Engineer: The starting design is a nanobody against bacterial large ribosomal subunit protein bL17. How does it sit?

Target: MRHQKSGRKFSRVKKVRVALVRSLARSLIIKERITTTESKAKEIRPYVEKLVTKAKIDTLNNRRLVIENFGQDKTVLVKLFGELGPRFQTRPGGYLRIAKLGRRVSDGSPMAIIEFV

Starting nanobody: QVQLQESGGGLVQPGGSLRLSCAASGFTFSDYNMYWVRQAPEKGLEWVSTISFIEGITYYKDSVKGRFTVSRDNAKNTLYLQMNSLKPEDAAQYYCATRGWGDSQSAYRGQGTQVTVSS

Folding the sequences together gives this model.
Amino acid sequence: MRHQKSGRKFSRVKKVRVALVRSLARSLIIKERITTTESKAKEIRPYVEKLVTKAKIDTLNNRRLVIENFGQDKTVLVKLFGELGPRFQTRPGGYLRIAKLGRRVSDGSPMAIIEFV
Amino acid sequence: QVQLQESGGGLVQPGGSLRLSCAASGFTFSDYNMYWVRQAPEKGLEWVSTISFIEGITYYKDSVKGRFTVSRDNAKNTLYLQMNSLKPEDAAQYYCATRGWGDSQSAYRGQGTQVTVSS
């Protein structure tokens, strides 16, 4: 019989995972290149690519979407709409690439670079 | 409704300077990013510079960094591009744009002003 606490622990784990994804995406957007595990790179790629696609069109709705994902962090907002959106305006998708780096010594995790092309 | 009109283009020698202006009307100018884009003969549109609606934060295409300066005067609804150290590859029709810049259905772009760089 499953513990009632499983529901609350699961909800907290989801909040931590959302925060991790947002933090990695923020770093990628600002720095345009980050190193992380291969699995995290593959997870954040479609998330960030959707944000860049939205940033090609500067509407109130698209601004609100970015604010919902990153709060009042104007740094991400201005980077997306001011540089990344315009830069990729004529590209229909595929703004990011993942380059594998081999395994991290500490725990053997497969590592990768994710970066804007 | 949205209207953008560029001016200040002309003929300059390599190393010369020009200042482009873009008069805007028909929208709340201060709420939007403004863009400079350019098109050389038989080439596609190329993004040059952005000035953000937030605190005048600016971005530049790598090839123009340090030579071009974008600015805006929200009280006059006017966008500017100061172009210094002009090169032959900078010759193009220059446009200002808002809400995007390329073939986006939401983008607005003026008629442009010609910049010619010749020895």
């Amino acid at each position: 019989m499953r513990h009632q606490k499983s529901g609350r622990k699961f909800s907290r784990v989801k909040k931590v995972r959302v925060a991790l994804v947002r933090s990695l995406a923020r770093s990628l957007i600002i720095k345009e290149r980050i190193t992380t595990t291969e699995s995290k790179a593959k997870e954040i790629r479609p998330y960030v690519e959707k944000l860049v696609t939205k940033a090609k069109i500067d509407t109130l709705n698209n601004r609100r979407l970015v604010i919902e994902n990153f709060g009042q962090d104007k740094t991400v907002l201005v980077k997306l709409f001011g540089e990344l959106g315009p830069r990729f305006q004529t590209r229909p998708g595929g703004y990011l690439r993942i380059a594998k780096l081999g395994r991290r010594v500490s725990d053997g995790s497969p590592m990768a670079i994710i970066e804007f092309v | 409704q949205v209207q953008l009109q560029e001016s200040g283009g002309g003929l300059v020698q390599p190393g010369g300077s020009l200042r482009l202006s873009c008069a805007a009307s028909g929208f709340t100018f201060s709420d939007y990013n403004m863009y400079w884009v350019r098109q050389a003969p038989e080439k596609g549109l190329e993004w040059v510079s952005t000035i953000s609606f937030i605190e005048g934060i600016t971005y530049y295409k790598d090839s123009v960094k340090g030579r071009f300066t974008v600015s805006r005067d929200n009280a006059k609804n006017t966008l500017y591009l100061q172009m210094n150290s002009l090169k032959p590859e900078d010759a193009a029709q220059y446009y200002c744009a808002t809400r995007g810049w390329g073939d986006s259905q939401s983008a607005y772009r003026g008629q442009g002003t010609q910049v010619t760089v010749s020895s």

Analyst: It lies mainly against the target's helical surface. With each chain numbered sequentially, not by an antibody scheme, the binder's CDR2 gathers around target Val78 and Gly82. Binder Tyr35, Trp47 and Trp101 meet target Pro86, while binder Asp31 and Phe53 engage target Arg63. All structures and binding effects here come from computer models, not measurements.

Engineer: What does the replacement Gly100 to Pro in the binder's CDR3 do?

Analyst: Gly100 only grazes target Lys56. The variant is predicted to bind more weakly than the start. It has no reliable placement, and proline may restrict a backbone that needs glycine's freedom.

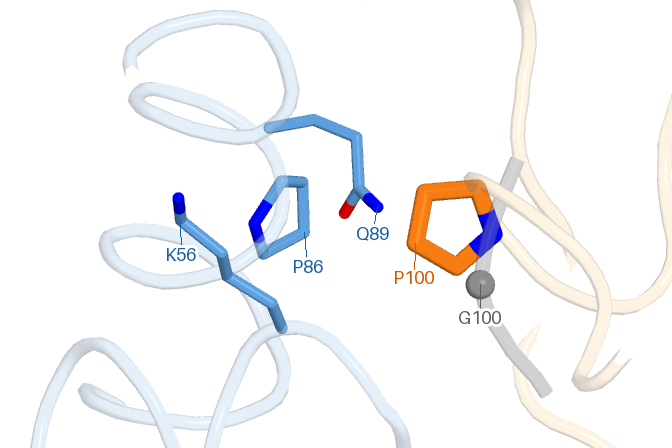
Gly100 to Pro near target Lys56, Pro86 and Gln89, with the old residue gray, the new one orange and target residues blue. Each close-up shows one of several predicted models, with close polar atoms joined by dashes; the text follows the consensus of the predictions, so the two can differ.

Engineer: And its neighbor, Trp101 to Gly?

Analyst: Trp101 rests against target Pro86 and Gln89. With glycine, the design is predicted to bind far more weakly. Its position becomes uncertain, plausibly because the broad ring covering Pro86 is gone.

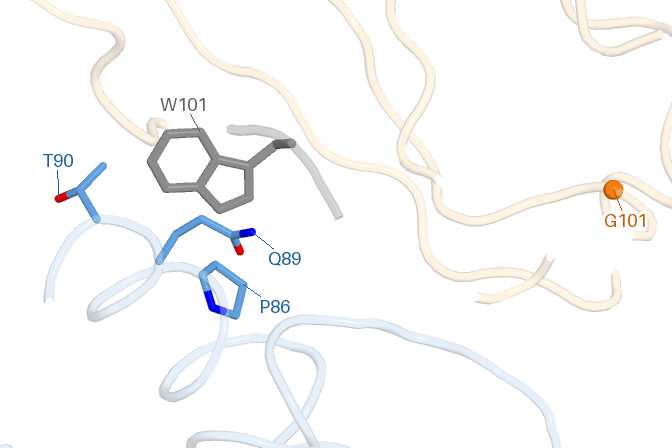
Trp101 to Gly, overlaid on the earlier pose, with target Pro86, Gln89 and Thr90.

Engineer: What about Thr50 to Arg in CDR2?

Analyst: Thr50 sits against target Gly82 and hydrogen-bonds to its backbone. Much weaker binding is predicted. No dependable pose emerges; a long, charged side chain probably cannot fit so close to the helix.

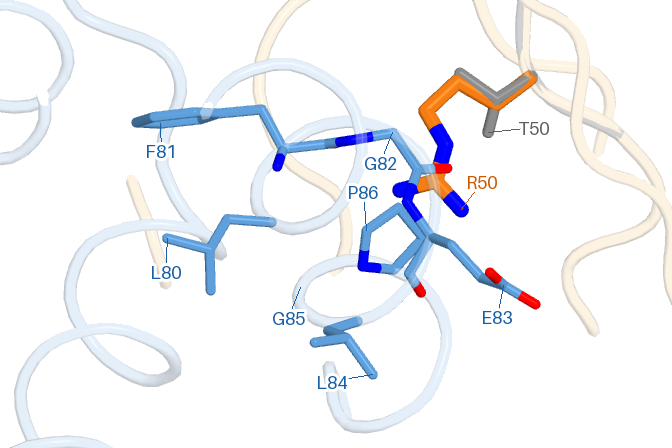
Thr50 to Arg, overlaid on the earlier pose, with target Phe81, Gly82, Glu83 and Pro86.

Engineer: How does Asn33 to Arg in CDR1 fare?

Analyst: Asn33 lightly brushes target Asp58, Arg63, Phe81 and Gly82. This variant is predicted to bind more weakly. Its contacts are unresolved, though crowding or repulsion from target Arg63 could contribute.

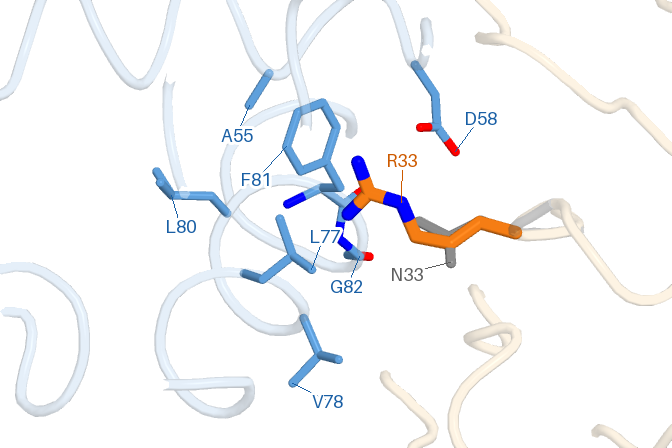
Asn33 to Arg, overlaid on the earlier pose, with target Asp58, Leu77, Phe81 and Gly82.

Engineer: What happens with Tyr59 to Trp in CDR2?

Analyst: Tyr59 lies across target Val78, Lys79, Gly82 and Glu83. Predicted binding is essentially unchanged, so the start remains the running best. Tryptophan loses the Lys79 contact, keeps the others and hydrogen-bonds to Glu83, perhaps an even trade.

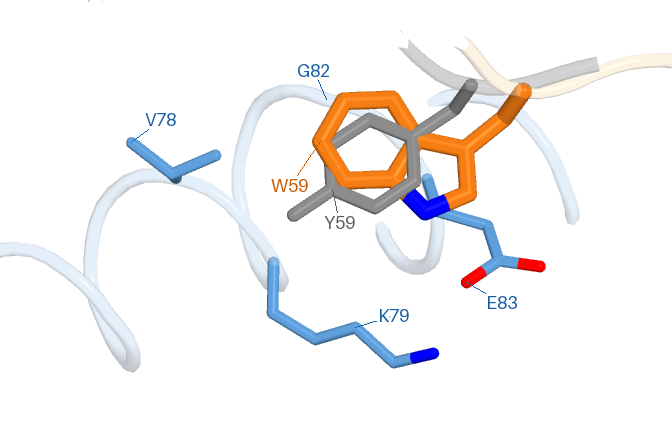
Tyr59 to Trp beside target Val78, Lys79, Gly82 and Glu83.

Engineer: And Thr50 to Tyr?

Analyst: This replaces the threonine bonded to target Gly82's backbone. The design is predicted to bind far more weakly. It cannot be placed with confidence, and the ring is probably too bulky to put its hydroxyl where threonine's sits.

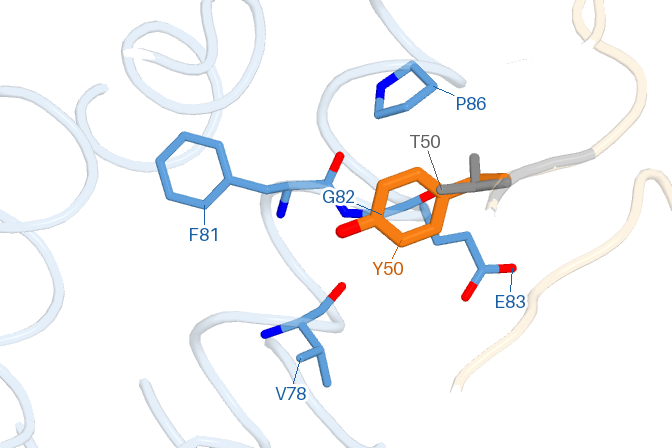
Thr50 to Tyr, overlaid on the earlier pose, with target Val78, Gly82 and Pro86.

Engineer: What about Gly102 to Ser in CDR3?

Analyst: Gly102 makes marginal contact with target Gln89. The prediction is weaker binding. With no trustworthy pose the cause is unclear, although the loop may favor a bend that glycine makes easily.

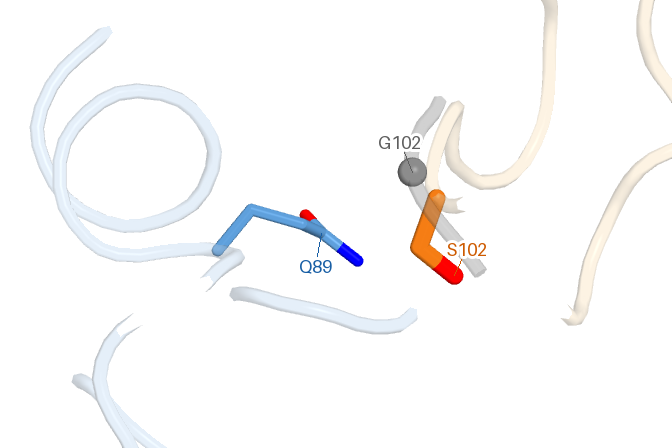
Gly102 to Ser, overlaid on the earlier pose, with target Gln89.

Engineer: How about Trp101 to Pro?

Analyst: The residue replaced is the tryptophan over target Pro86 and Gln89. The proline variant is predicted to bind much more weakly. Its docking is uncertain; proline offers little surface and may also distort the loop.

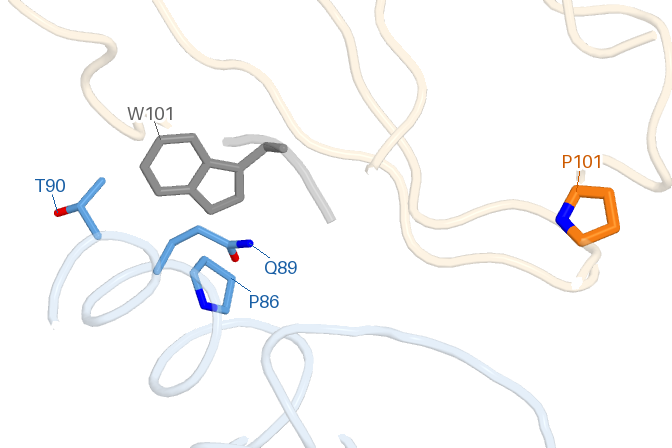
Trp101 to Pro, overlaid on the earlier pose, with target Pro86, Gln89 and Thr90.

Engineer: And Trp101 to Leu?

Analyst: This puts an aliphatic side chain where the ring meets target Pro86 and Gln89. Far weaker binding is expected. No clear arrangement appears, suggesting that hydrophobicity alone is insufficient here.

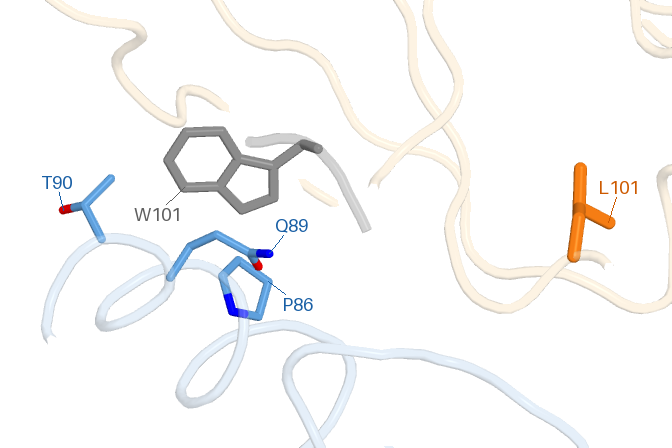
Trp101 to Leu, overlaid on the earlier pose, with target Pro86, Gln89 and Thr90.

Engineer: What of Trp101 to Val?

Analyst: A short, branched residue replaces the same ring against target Pro86 and Gln89. It too is predicted to bind far more weakly, without a reliable pose. Taken together, the variants here suggest a need for tryptophan's large, flat indole.

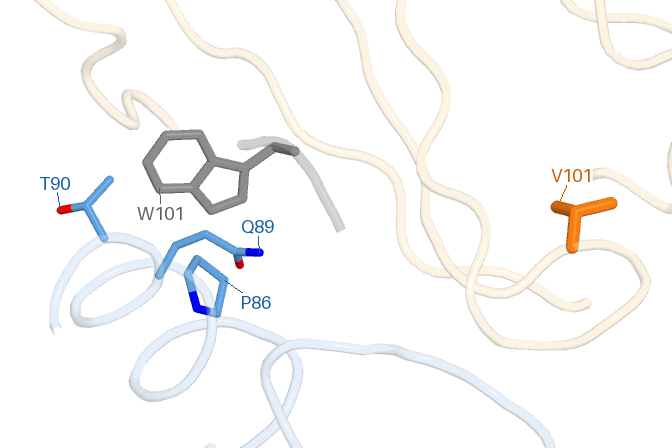
Trp101 to Val, overlaid on the earlier pose, with target Pro86, Gln89 and Thr90.

Engineer: What does Arg99 to Lys in CDR3 do?

Analyst: Arg99 skims the target's loop residues Ile57 and Asp58. The variant is predicted to bind more tightly and becomes the running best. Lys99 forms a backbone-to-backbone hydrogen bond with target Asp58, and binder Gln105 now leans on target Ile57. The charge is unchanged, so the slimmer tip may simply let the loops settle together.

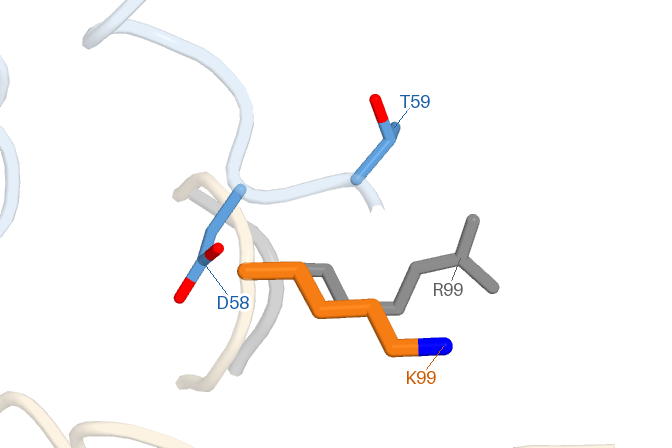
Arg99 to Lys beside target Asp58 and Thr59.

Engineer: With Lys99 kept, what about Ile54 to Asp in CDR2?

Analyst: Ile54 nestles against target Lys74 and Val78. Aspartate is predicted to make binding much weaker. Placement is uncertain, but despite the nearby positive charge, this patch probably prefers a nonpolar partner for valine and lysine's hydrocarbon stem.

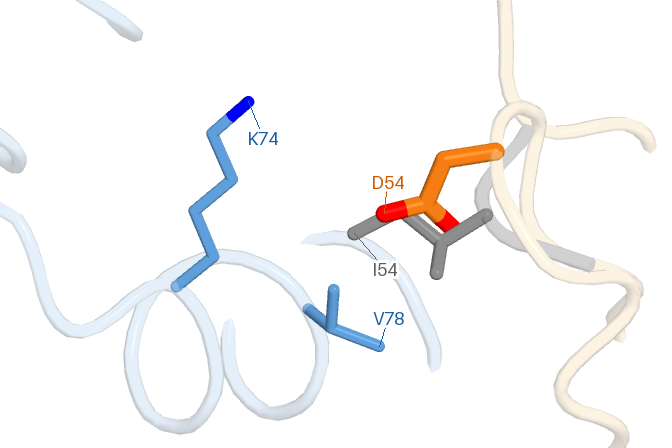
Ile54 to Asp, overlaid on the earlier pose, with target Lys74 and Val78.

Engineer: And Tyr35 to Leu in CDR1?

Analyst: Tyr35 hydrogen-bonds to target Phe81's backbone and touches Pro86. This design is predicted to bind more tightly, so Leu35 joins Lys99 in the running best. Leucine gives up that bond but keeps the Pro86 contact. Binder framework residue Trp47 now reaches target Arg87, and binder Trp101 hydrogen-bonds to Pro86's backbone. The smaller side chain may let both tryptophans seat more closely.

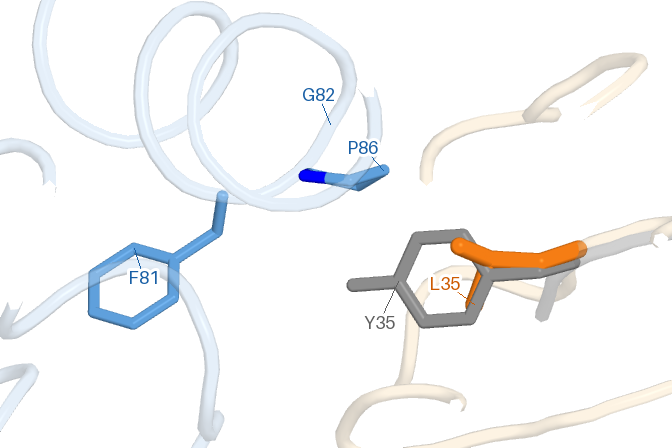
Tyr35 to Leu beside target Phe81, Gly82 and Pro86.

Engineer: What happens with Tyr59 to Phe?

Analyst: Tyr59 still spans target Val78, Lys79, Gly82 and Glu83. The variant is predicted to bind far more tightly, and Phe59 is carried forward. It touches the same residues, so the contacts do not explain the gain. Possibly tyrosine's hydroxyl is costly to shield from water.

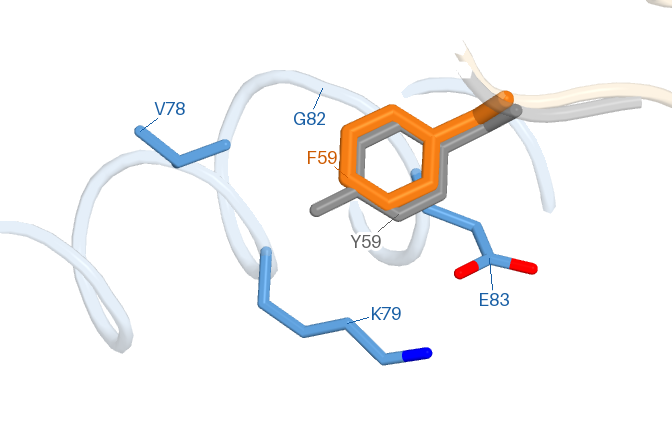
Tyr59 to Phe beside target Val78, Lys79, Gly82 and Glu83.

Engineer: How does Ser52 to Ile in CDR2 fare?

Analyst: In the running best, Ser52 only just reaches target Val78. With isoleucine, the design is predicted to bind more weakly. Ile52 presses against Val78, but binder Ile54 loses target Lys74 and Val78, and binder Asn33 loses a hydrogen bond it has by now to target Phe81's backbone. The added bulk seems to displace its neighbors.

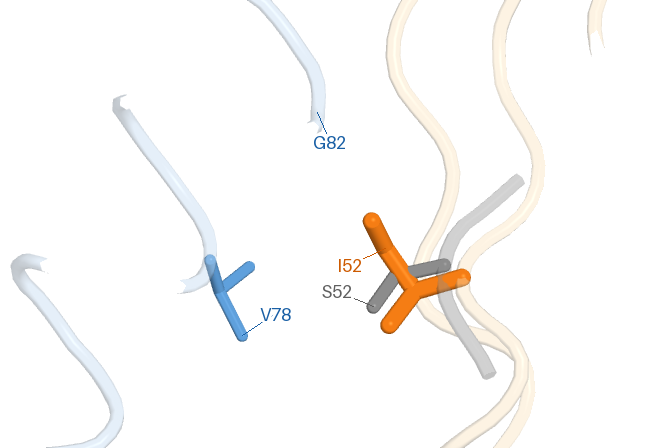
Ser52 to Ile beside target Val78 and Gly82.

Engineer: And Thr50 to Ala?

Analyst: Thr50 still touches target Gly82 and bonds to its backbone. The prediction is much weaker binding, with no settled pose. Alanine lacks the hydroxyl, and since larger residues also fare poorly, the site likely needs both compactness and that hydrogen bond.

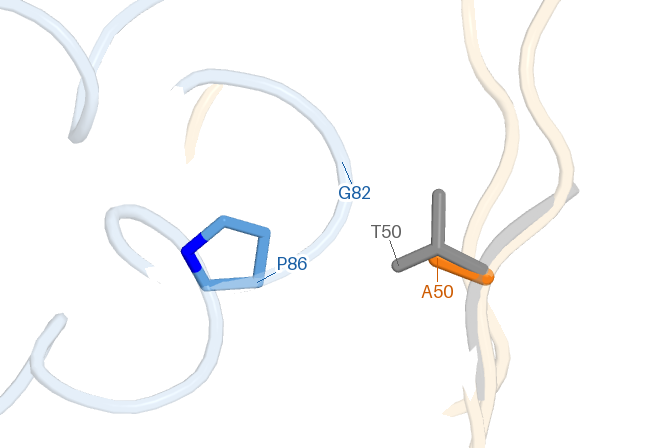
Thr50 to Ala, overlaid on the earlier pose, with target Gly82 and Pro86.

Engineer: What about Phe59 to His?

Analyst: Phe59 covers target Val78, Lys79, Gly82 and Glu83. This variant is predicted to bind far more weakly. Its contacts cannot be assigned reliably, but a smaller, more polar ring probably suits this helix face poorly.

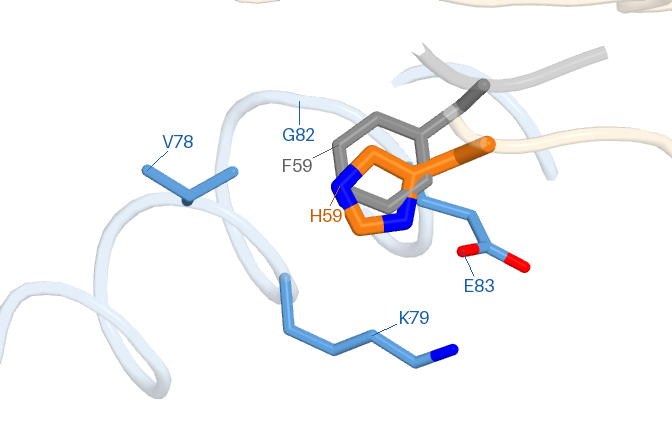
Phe59 to His beside target Val78, Lys79, Gly82 and Glu83.

Engineer: Which design is best overall?

Analyst: The one combining Arg99 to Lys, Tyr35 to Leu and Tyr59 to Phe. It is predicted to bind far more tightly than the start, with a confidently modelled interface.

Final nanobody: QVQLQESGGGLVQPGGSLRLSCAASGFTFSDYNMLWVRQAPEKGLEWVSTISFIEGITFYKDSVKGRFTVSRDNAKNTLYLQMNSLKPEDAAQYYCATKGWGDSQSAYRGQGTQVTVSS

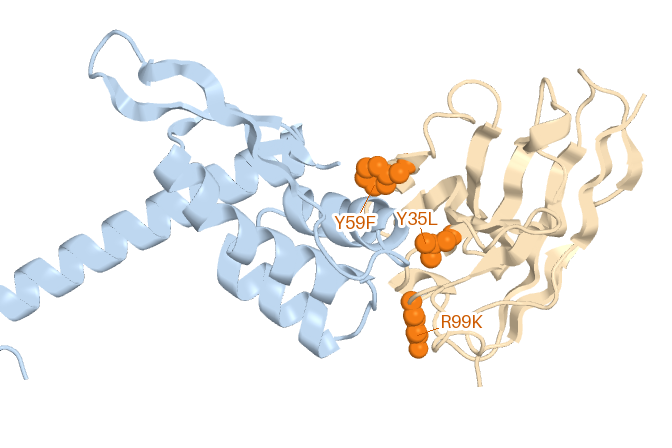
The final complex, with the target pale blue, the binder pale orange and side chains that differ from the start as orange spheres.

Engineer: So what does this target want from a binder?

Analyst: The predictions favor close, nonpolar cover of the target from Lys74 to Pro86, secured by hydrogen bonds to its backbone. On the binder, that means tryptophan's broad ring at 101 over target Pro86, a compact hydroxyl-bearing threonine at 50 against target Gly82, a hydrophobic residue at 54 beside target Val78, and a plain phenyl ring at 59. They also favor leucine over tyrosine at 35 and lysine over arginine at 99, apparently because these help other residues make contact.

They argue against shrinking binder Trp101, enlarging or trimming Thr50, placing aspartate at 54 or histidine at 59, and adding bulk with arginine at 33 or isoleucine at 52. The glycines at 100 and 102 also look worth keeping, though that rests on a single replacement each.